# Designing a minibinder for a Dyadobacter beta-barrel protein

Our target is an outer membrane protein beta-barrel domain-containing protein from Dyadobacter: MSLNNFSWFRIGWGIRGASVFAGQTDLTPKNSALSGDTLKFGKITSTSLSFLVGANVRLWRFDIGANTDLFGLSFGAKRGGLYDQNRLPFNEESEKYNNYIPGSPVVLNAVPLVLDNQNGQSEIYVRYWIADQIGIKLGYVHGRVTYSTDVKLANDQTRFSTTYGIPYVAIAFPLYN

We start from this 79-residue minibinder: QSRRNHLLLISFLFRDGPPPPASLRREFARLFRRAVRAADEPDGEEALLEIYAEGVEVARRARPDEPGEIEVSFAVRPN

A model of the two together, with the target as the first chain:
């Protein structure tokens, strides 16, 4: 979708289904006083369906653009993470340190209003249209995976997250003429 | 082994225009439901690659007279 009188500039929306796998990964809480606390996972997974918005600029056969998730749902298996204590200042004793704590991806997040406590992805990209019906896209995704624990941990924390960045290649098929 | 530690992102994307026709939506809904189940399997990465490859074929068969864009992407890097 393009703005009136600006066919080279387009604002748009989309539905993205995505799966993220990461091997050994440490998730950290948002609270900086507990930045040393971690949940250590051997594997994390998150599969999501999200609504996104974005914009791009068309320059000849190139599109240069960006988009971001606004809202979505994430799904993934419950996994045990080893709850590890750091020796930073600590306001609350927890018997749960050094135990495996069950957690799973956060499910119901409103991405635009709670960006730092949910799953979500944003990307920037360059796309080249080889032909009218096929394009090659080179992009970079910046994303976040957040797990919620079944039990409250030190200082009533239940959410632990990590961010990632990954370059990628995609094939695009435009559907409209 | 820890050498097998990696980050994998696989996605499909519908963009712009009205929702796709019901038949196309049904195909991708089926693929998404399979992806949700497969991602939780011990070796779900291989299953997801197969599912998204099927998604590429579905997108390739889509007719030009349907509005919007379909993209299929994947990425892998060491974690």
């Amino acid at each position: 979708m393009s703005l009136n009188n600006f066919s080279w500039f387009r604002i748009g929306w989309g539905i993205r289904g995505a799966s993220v796998f990461a091997g050994q990964t440490d998730l950290t809480p948002k609270n900086s006083a507990l930045s040393g606390d971690t949940l250590k996972f051997g594997k994390i997974t998150s599969t999501s369906l999200s609504f996104l918005v974005g914009a791009n600029v068309r320059l000849w056969r190139f599109d240069i653009g960006a988009n971001t998730d606004l809202f979505g749902l994430s799904f993934g298996a419950k996994r045990g993470g080893l709850y590890d204590q750091n020796r930073l200042p600590f306001n609350e004793e927890s018997e749960k340190y050094n135990n495996y704590i069950p957690g799973s991806p956060v499910v119901l997040n409103a991405v635009p209003l709670v960006l730092d406590n949910q799953n979500g992805q944003s990307e920037i990209y360059v796309r080249y249209w080889i032909a009218d019906q096929i394009g090659i896209k080179l992009g970079y995704v910046h994303g976040r995976v957040t797990y919620s624990t079944d039990v409250k941990l030190a200082n009533d924390q239940t959410r632990f997250s990590t961010t990632y960045g990954i370059p990628y290649v995609a094939i695009a098929f435009p559907l409209y003429n | 082994q820890s050498r097998r530690n990696h980050l994998l992102l696989i996605s499909f994307l519908f963009r712009d225009g009205p929702p796709p026709p019901a038949s196309l939506r049904r195909e991708f809904a089926r693929l998404f439901r399979r992806a949700v189940r497969a991602a939780d399997e011990p070796d779900g990465e291989e299953a997801l690659l197969e599912i998204y490859a099927e998604g590429v074929e579905v997108a390739r068969r889509a007719r030009p007279d349907e509005p919007g864009e379909i993209e299929v992407s994947f990425a892998v890097r060491p974690n």

## The site

The site is mostly strand. The binder's first strand pairs, backbone to backbone, with the target from Trp13 to Gly23, and its second runs beside target Ile171 and Phe173. Two binder helices lie against the same region.

Every structure and binding outcome here is computed, and nothing has been measured. Each round makes its changes to the parent sequence, the best design up to that point.

## The first strand and the helices

Round 1 is L8Y+V36R, and the way I read the prediction, it is a large gain for binding. On the first strand, Tyr8 keeps leucine's backbone hydrogen bond and packing with target Phe21, and an aromatic ring may suit that aromatic neighbour. On the first helix, Val36 rests against target Thr47 and Phe75, which Arg36 only grazes. I cannot split the credit, and both changes carry forward.

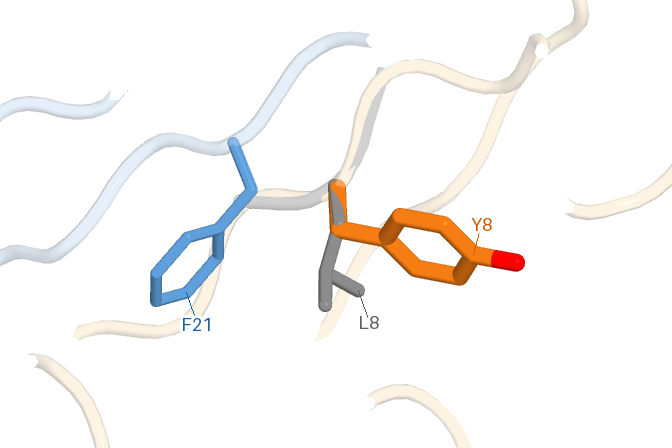
L8Y beside target Phe21, with the old side chain gray, the new one orange and target residues blue. Dashes in these pictures mark polar contacts in a single prediction; the text follows the consensus of the predictions, so the two can differ.

For round 2, Y52F+E66F, the model expects binding to rise. Binder position 52, on the second helix, sheds a hydroxyl and still only brushes target Ile171. In the following loop, Phe66 lies against target Leu175 as glutamate does, but loses a backbone hydrogen bond to target Tyr176. Both changes put more hydrophobic groups near hydrophobic partners, which may explain the gain. Both join the parent sequence.

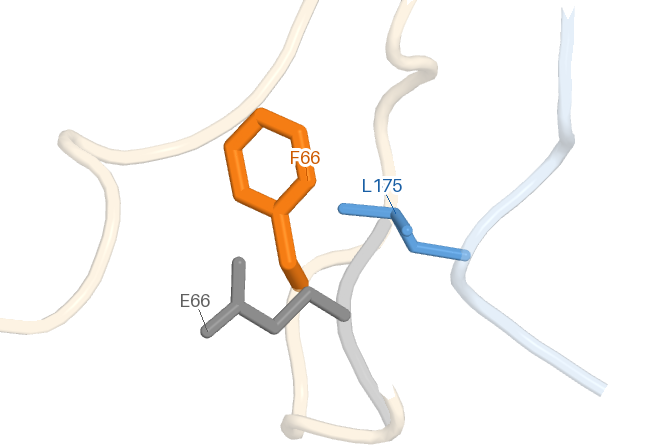
E66F next to target Leu175.

## The strand pairings and their neighbours

In round 3, the F74Y+A75Q variant, modelled with the target, is seemingly a much weaker binder. In the parent's second strand, Phe74 makes a backbone hydrogen bond to target Val169, and Ala75 nestles against target Ile166 and Tyr168. The variant has no reliable placement. Added bulk and polarity may fit this hydrophobic stretch poorly.

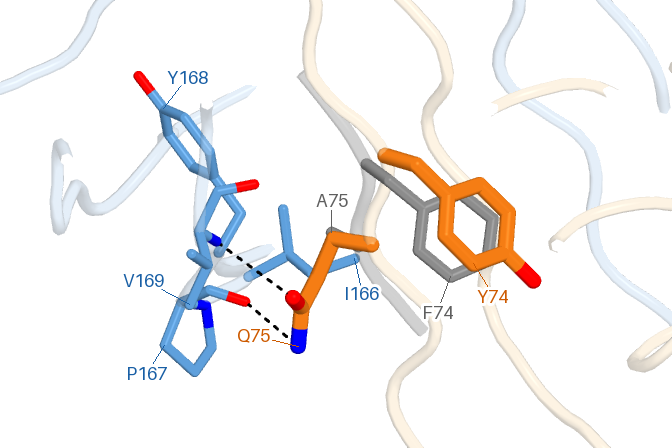
F74Y+A75Q with target Ile166, Pro167, Tyr168 and Val169.

Round 4's F12D+V56I variant, set against the parent sequence, is predicted to bind far more weakly. Binder Phe12 pairs with the backbone of target Gly17, while Val56, on the second helix, touches target Ile171 and Phe173. No convincing complex forms after the changes. I suspect aspartate, which is charged and a poor strand former, though the larger isoleucine could also contribute.

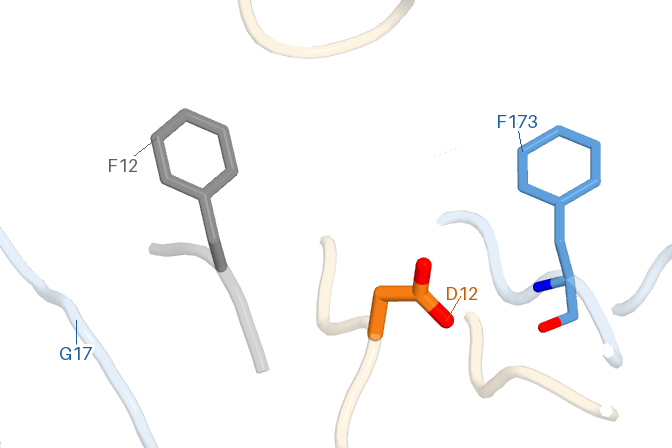
F12D laid onto the parent's pose, with target Gly17 and Phe173.

In predicted binding, round 5's F52L+S73T is a long step backward. Leu52 loses phenylalanine's faint touch on target Ile171, while Thr73, on the second strand, meets target Tyr168 just as serine does. Farther away, binder Asp16 loses a salt bridge to target Arg10. The local differences are too small to explain so large a drop.

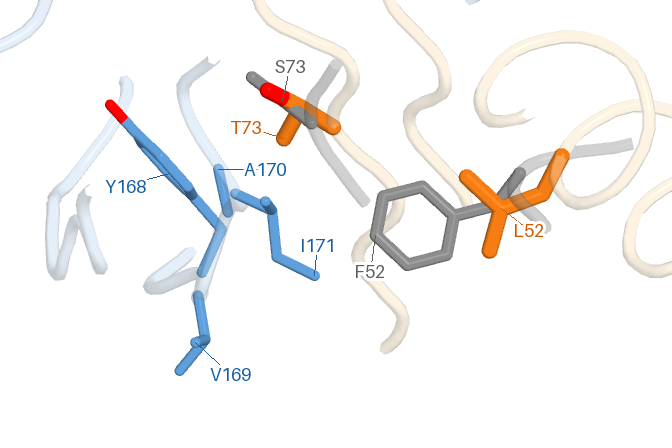
F52L+S73T with target Tyr168, Val169, Ala170 and Ile171.

With H6Y+F12H installed in round 6, the binder is expected to be far inferior. Binder His6 and Phe12 hydrogen-bond to the backbones of target Gly23 and Gly17, and the model cannot place the variant with confidence. Either new side chain could in principle keep those bonds, so the trouble may lie in packing or folding.

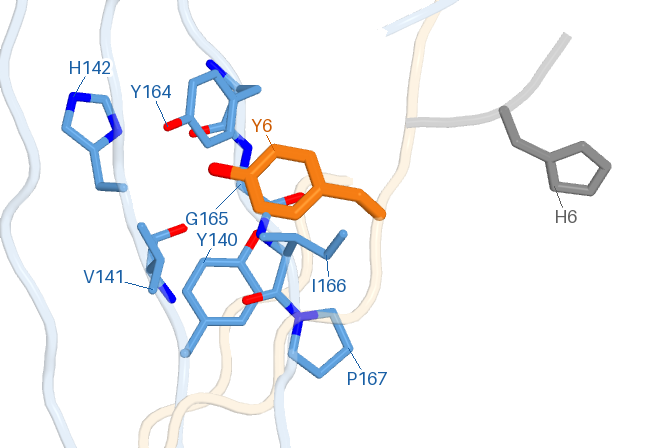
H6Y laid onto the parent's pose, with target residues including Val141, Tyr164 and Ile166.

## Charged and hydrophobic positions along the strands

Round 7 brings D65E+E71K, which I read as a large predicted loss. Binder Asp65, at the end of the second helix, has no lasting target contact. Glu71, on the second strand, forms salt bridges with target Arg127 and Lys137. Lysine would set a positive charge beside both, a likely reason that the variant finds no dependable pose.

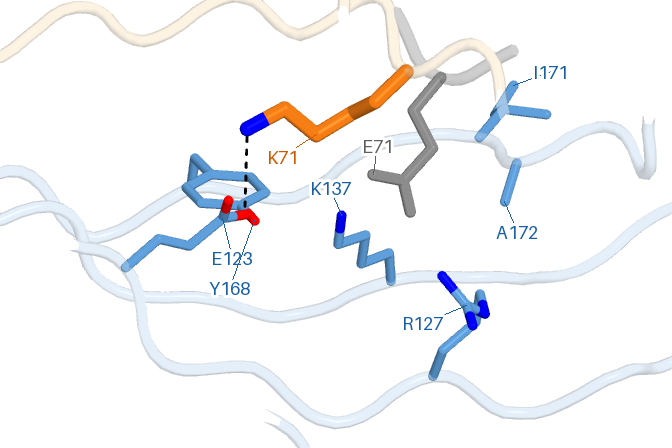
E71K with target residues including Glu123, Arg127 and Lys137.

For L13F+D16E in round 8, the model expects binding to fall sharply. Phe13, on the first strand, keeps leucine's contacts with target Arg16 and Leu52 and also reaches target Gly14. In the next loop, Glu16 keeps the backbone pairing with target Trp13 and reaches target Met1 and Gly12. It gives up aspartate's other hydrogen bond to Trp13 and the salt bridge to target Arg10. The longer acid may miss a geometry that the shorter one fits.

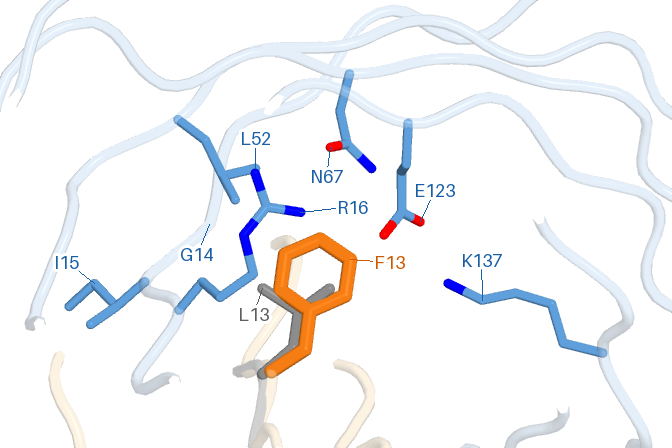
L13F with target residues including Gly14, Arg16 and Leu52.

Round 9's Y8D+F12T variant, modelled in the complex, looks a far weaker binder. Binder Tyr8 lies against target Phe21, and Phe12 pairs with target Gly17. With both rings gone from the first strand, no trustworthy pose remains. Threonine generally suits strands, so lost hydrophobic bulk or the new charge at position 8 may be responsible.

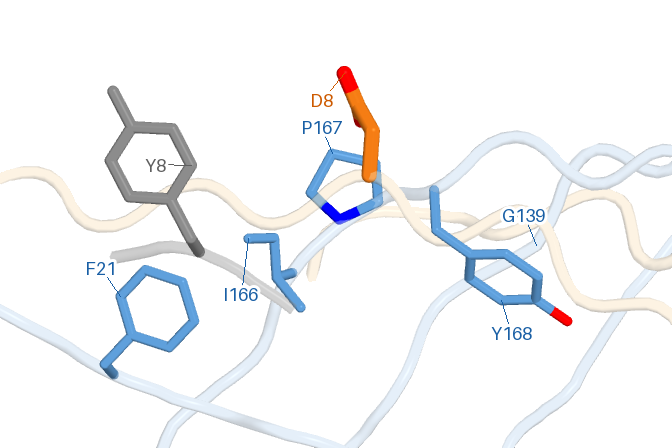
Y8D laid onto the parent's pose, with target residues including Phe21, Ile166 and Tyr168.

## The loops, the first helix and the adjoining strands

In round 10, the N5G+F32L variant, compared with the parent sequence, is a stronger binder in the prediction. Asn5, just before the first strand, touches target Gly23 and Gln24 and hydrogen-bonds to the latter's backbone; glycine gives all that up. On the first helix, Leu32 covers target Gly17 and Ala18 as phenylalanine does. Binder Leu7 picks up target Ile166 but leaves target Val20. The contacts do not clearly explain the gain, and both changes carry forward.

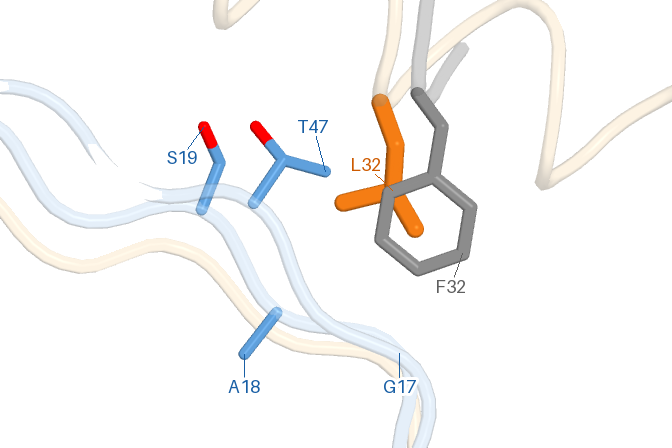
F32L with target Gly17, Ala18, Ser19 and Thr47.

In terms of computed binding, round 11's L13P+F74Y is a major step back. Pro13 loses leucine's packing on target Gly14, Arg16 and Leu52. Tyr74 loses the backbone bond to target Val169, and binder His6 loses its bond to target Gly23. Proline has no amide hydrogen and distorts strands, so it may loosen the pairing, though Tyr74 could share the blame.

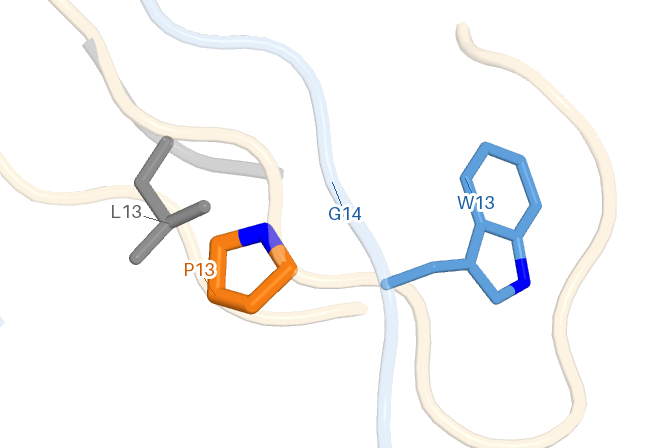
L13P, with the old binder laid onto the new pose, beside target Trp13 and Gly14.

With L9S+E71R in place for round 12, the model foresees a much inferior binder, and it cannot settle on a complex. Serine removes the hydrophobic side chain with which binder Leu9 meets target Val141. Arginine, like lysine earlier, reverses the charge facing target Arg127 and Lys137. Repulsion fits both results, although neither tests position 71 alone.

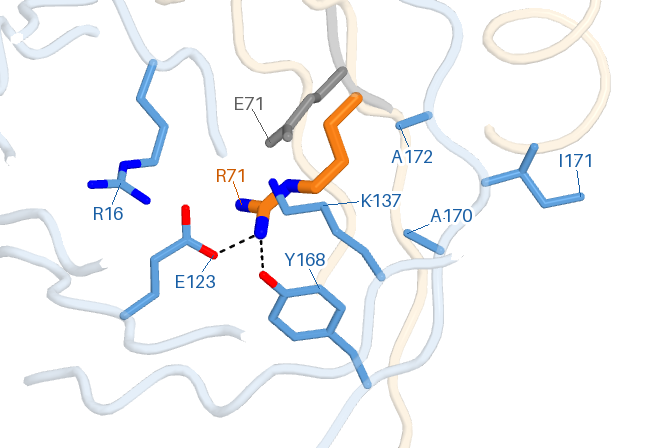
E71R with target residues including Arg16, Glu123 and Lys137.

Round 13 is R15P+D40E, and as I see the prediction, it is a heavy loss. Binder Arg15 ends the first strand and hydrogen-bonds to target Tyr125, despite the like charge of target Arg127 nearby. Asp40, on the first helix, forms a salt bridge with target Arg79. The variant has no credible pose. Glutamate keeps the charge, so I lean toward proline disturbing the strand.

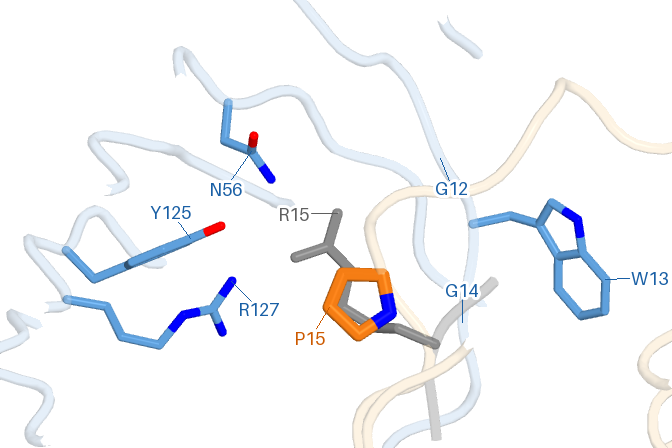
R15P with target residues including Trp13, Tyr125 and Arg127.

For round 14, R4Y+F74R, the model expects binding to drop steeply, and the placement becomes uncertain. Binder Arg4, in the opening loop, only skims target Gly23 and Gln24, whereas Phe74 pairs with target Val169. Arginine at 74, like tyrosine, brings a polar group to a site that may need a purely hydrophobic one.

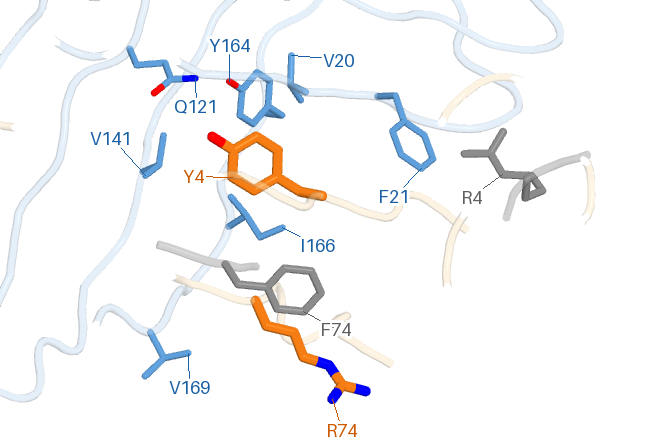
R4Y+F74R laid onto the parent's pose, with target residues including Val20, Phe21 and Val169.

In round 15, the G17I+R36Q variant, modelled with the target, appears to bind much more weakly. Binder Ile17 packs against target Trp13, which glycine hardly reaches. Arg36 grazes target Ser19 and Thr47, and Gln36 is similarly loose near target Thr45, Thr47 and Phe75. Elsewhere, binder Arg63 loses its hydrogen bond to target Gln133. The loop may need glycine's flexibility, but the contacts leave the cause open.

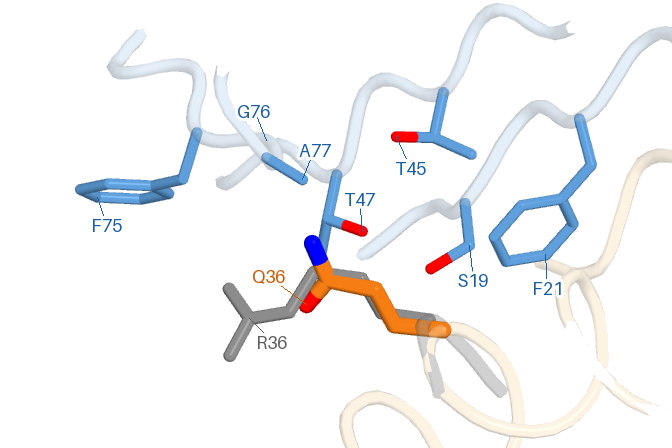
R36Q with target residues including Ser19, Thr45, Thr47 and Phe75.

## What this target wants

The best design comes from round 10 and carries N5G+L8Y+F32L+V36R+Y52F+E66F. It has a confidently modelled interface and is predicted to bind far better than the start.

Here is its sequence: QSRRGHLYLISFLFRDGPPPPASLRREFARLLRRARRAADEPDGEEALLEIFAEGVEVARRARPDFPGEIEVSFAVRPN

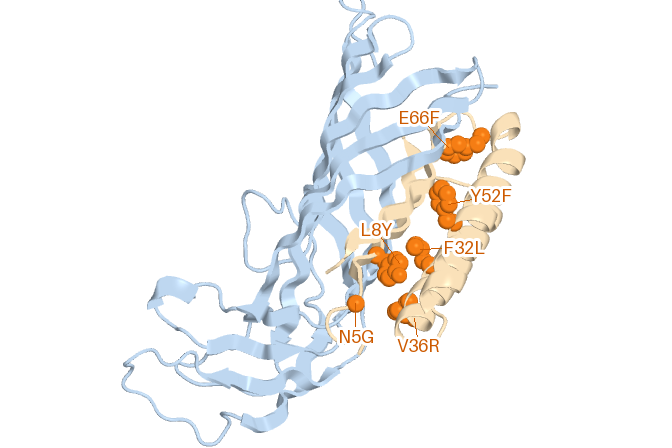
The final complex, with the target pale blue, the binder pale orange and side chains that differ from the start as orange spheres.

The predictions favor two intact binder strands, paired with the target through positions 6 to 16 and 70 to 74. Along them, they favor tyrosine at 8 beside target Phe21, leucines at 7, 9 and 13, phenylalanines at 12 and 74, and a small side chain at 75. On the helices, Leu32 covers target Gly17 and Ala18, while Val56, Ala59 and Arg60 meet target Phe173.

They also favor acids at binder positions 69 and 71, facing the target's Arg127 and Lys137 patch, with aspartate at 16 by target Trp13 and at 40 by target Arg79.

The designs that fare worst in the predictions include those with proline in the first strand, a positive charge at 71, or polar replacements at 9, 12 and 74. Because every round pairs its changes, each of these preferences remains an inference.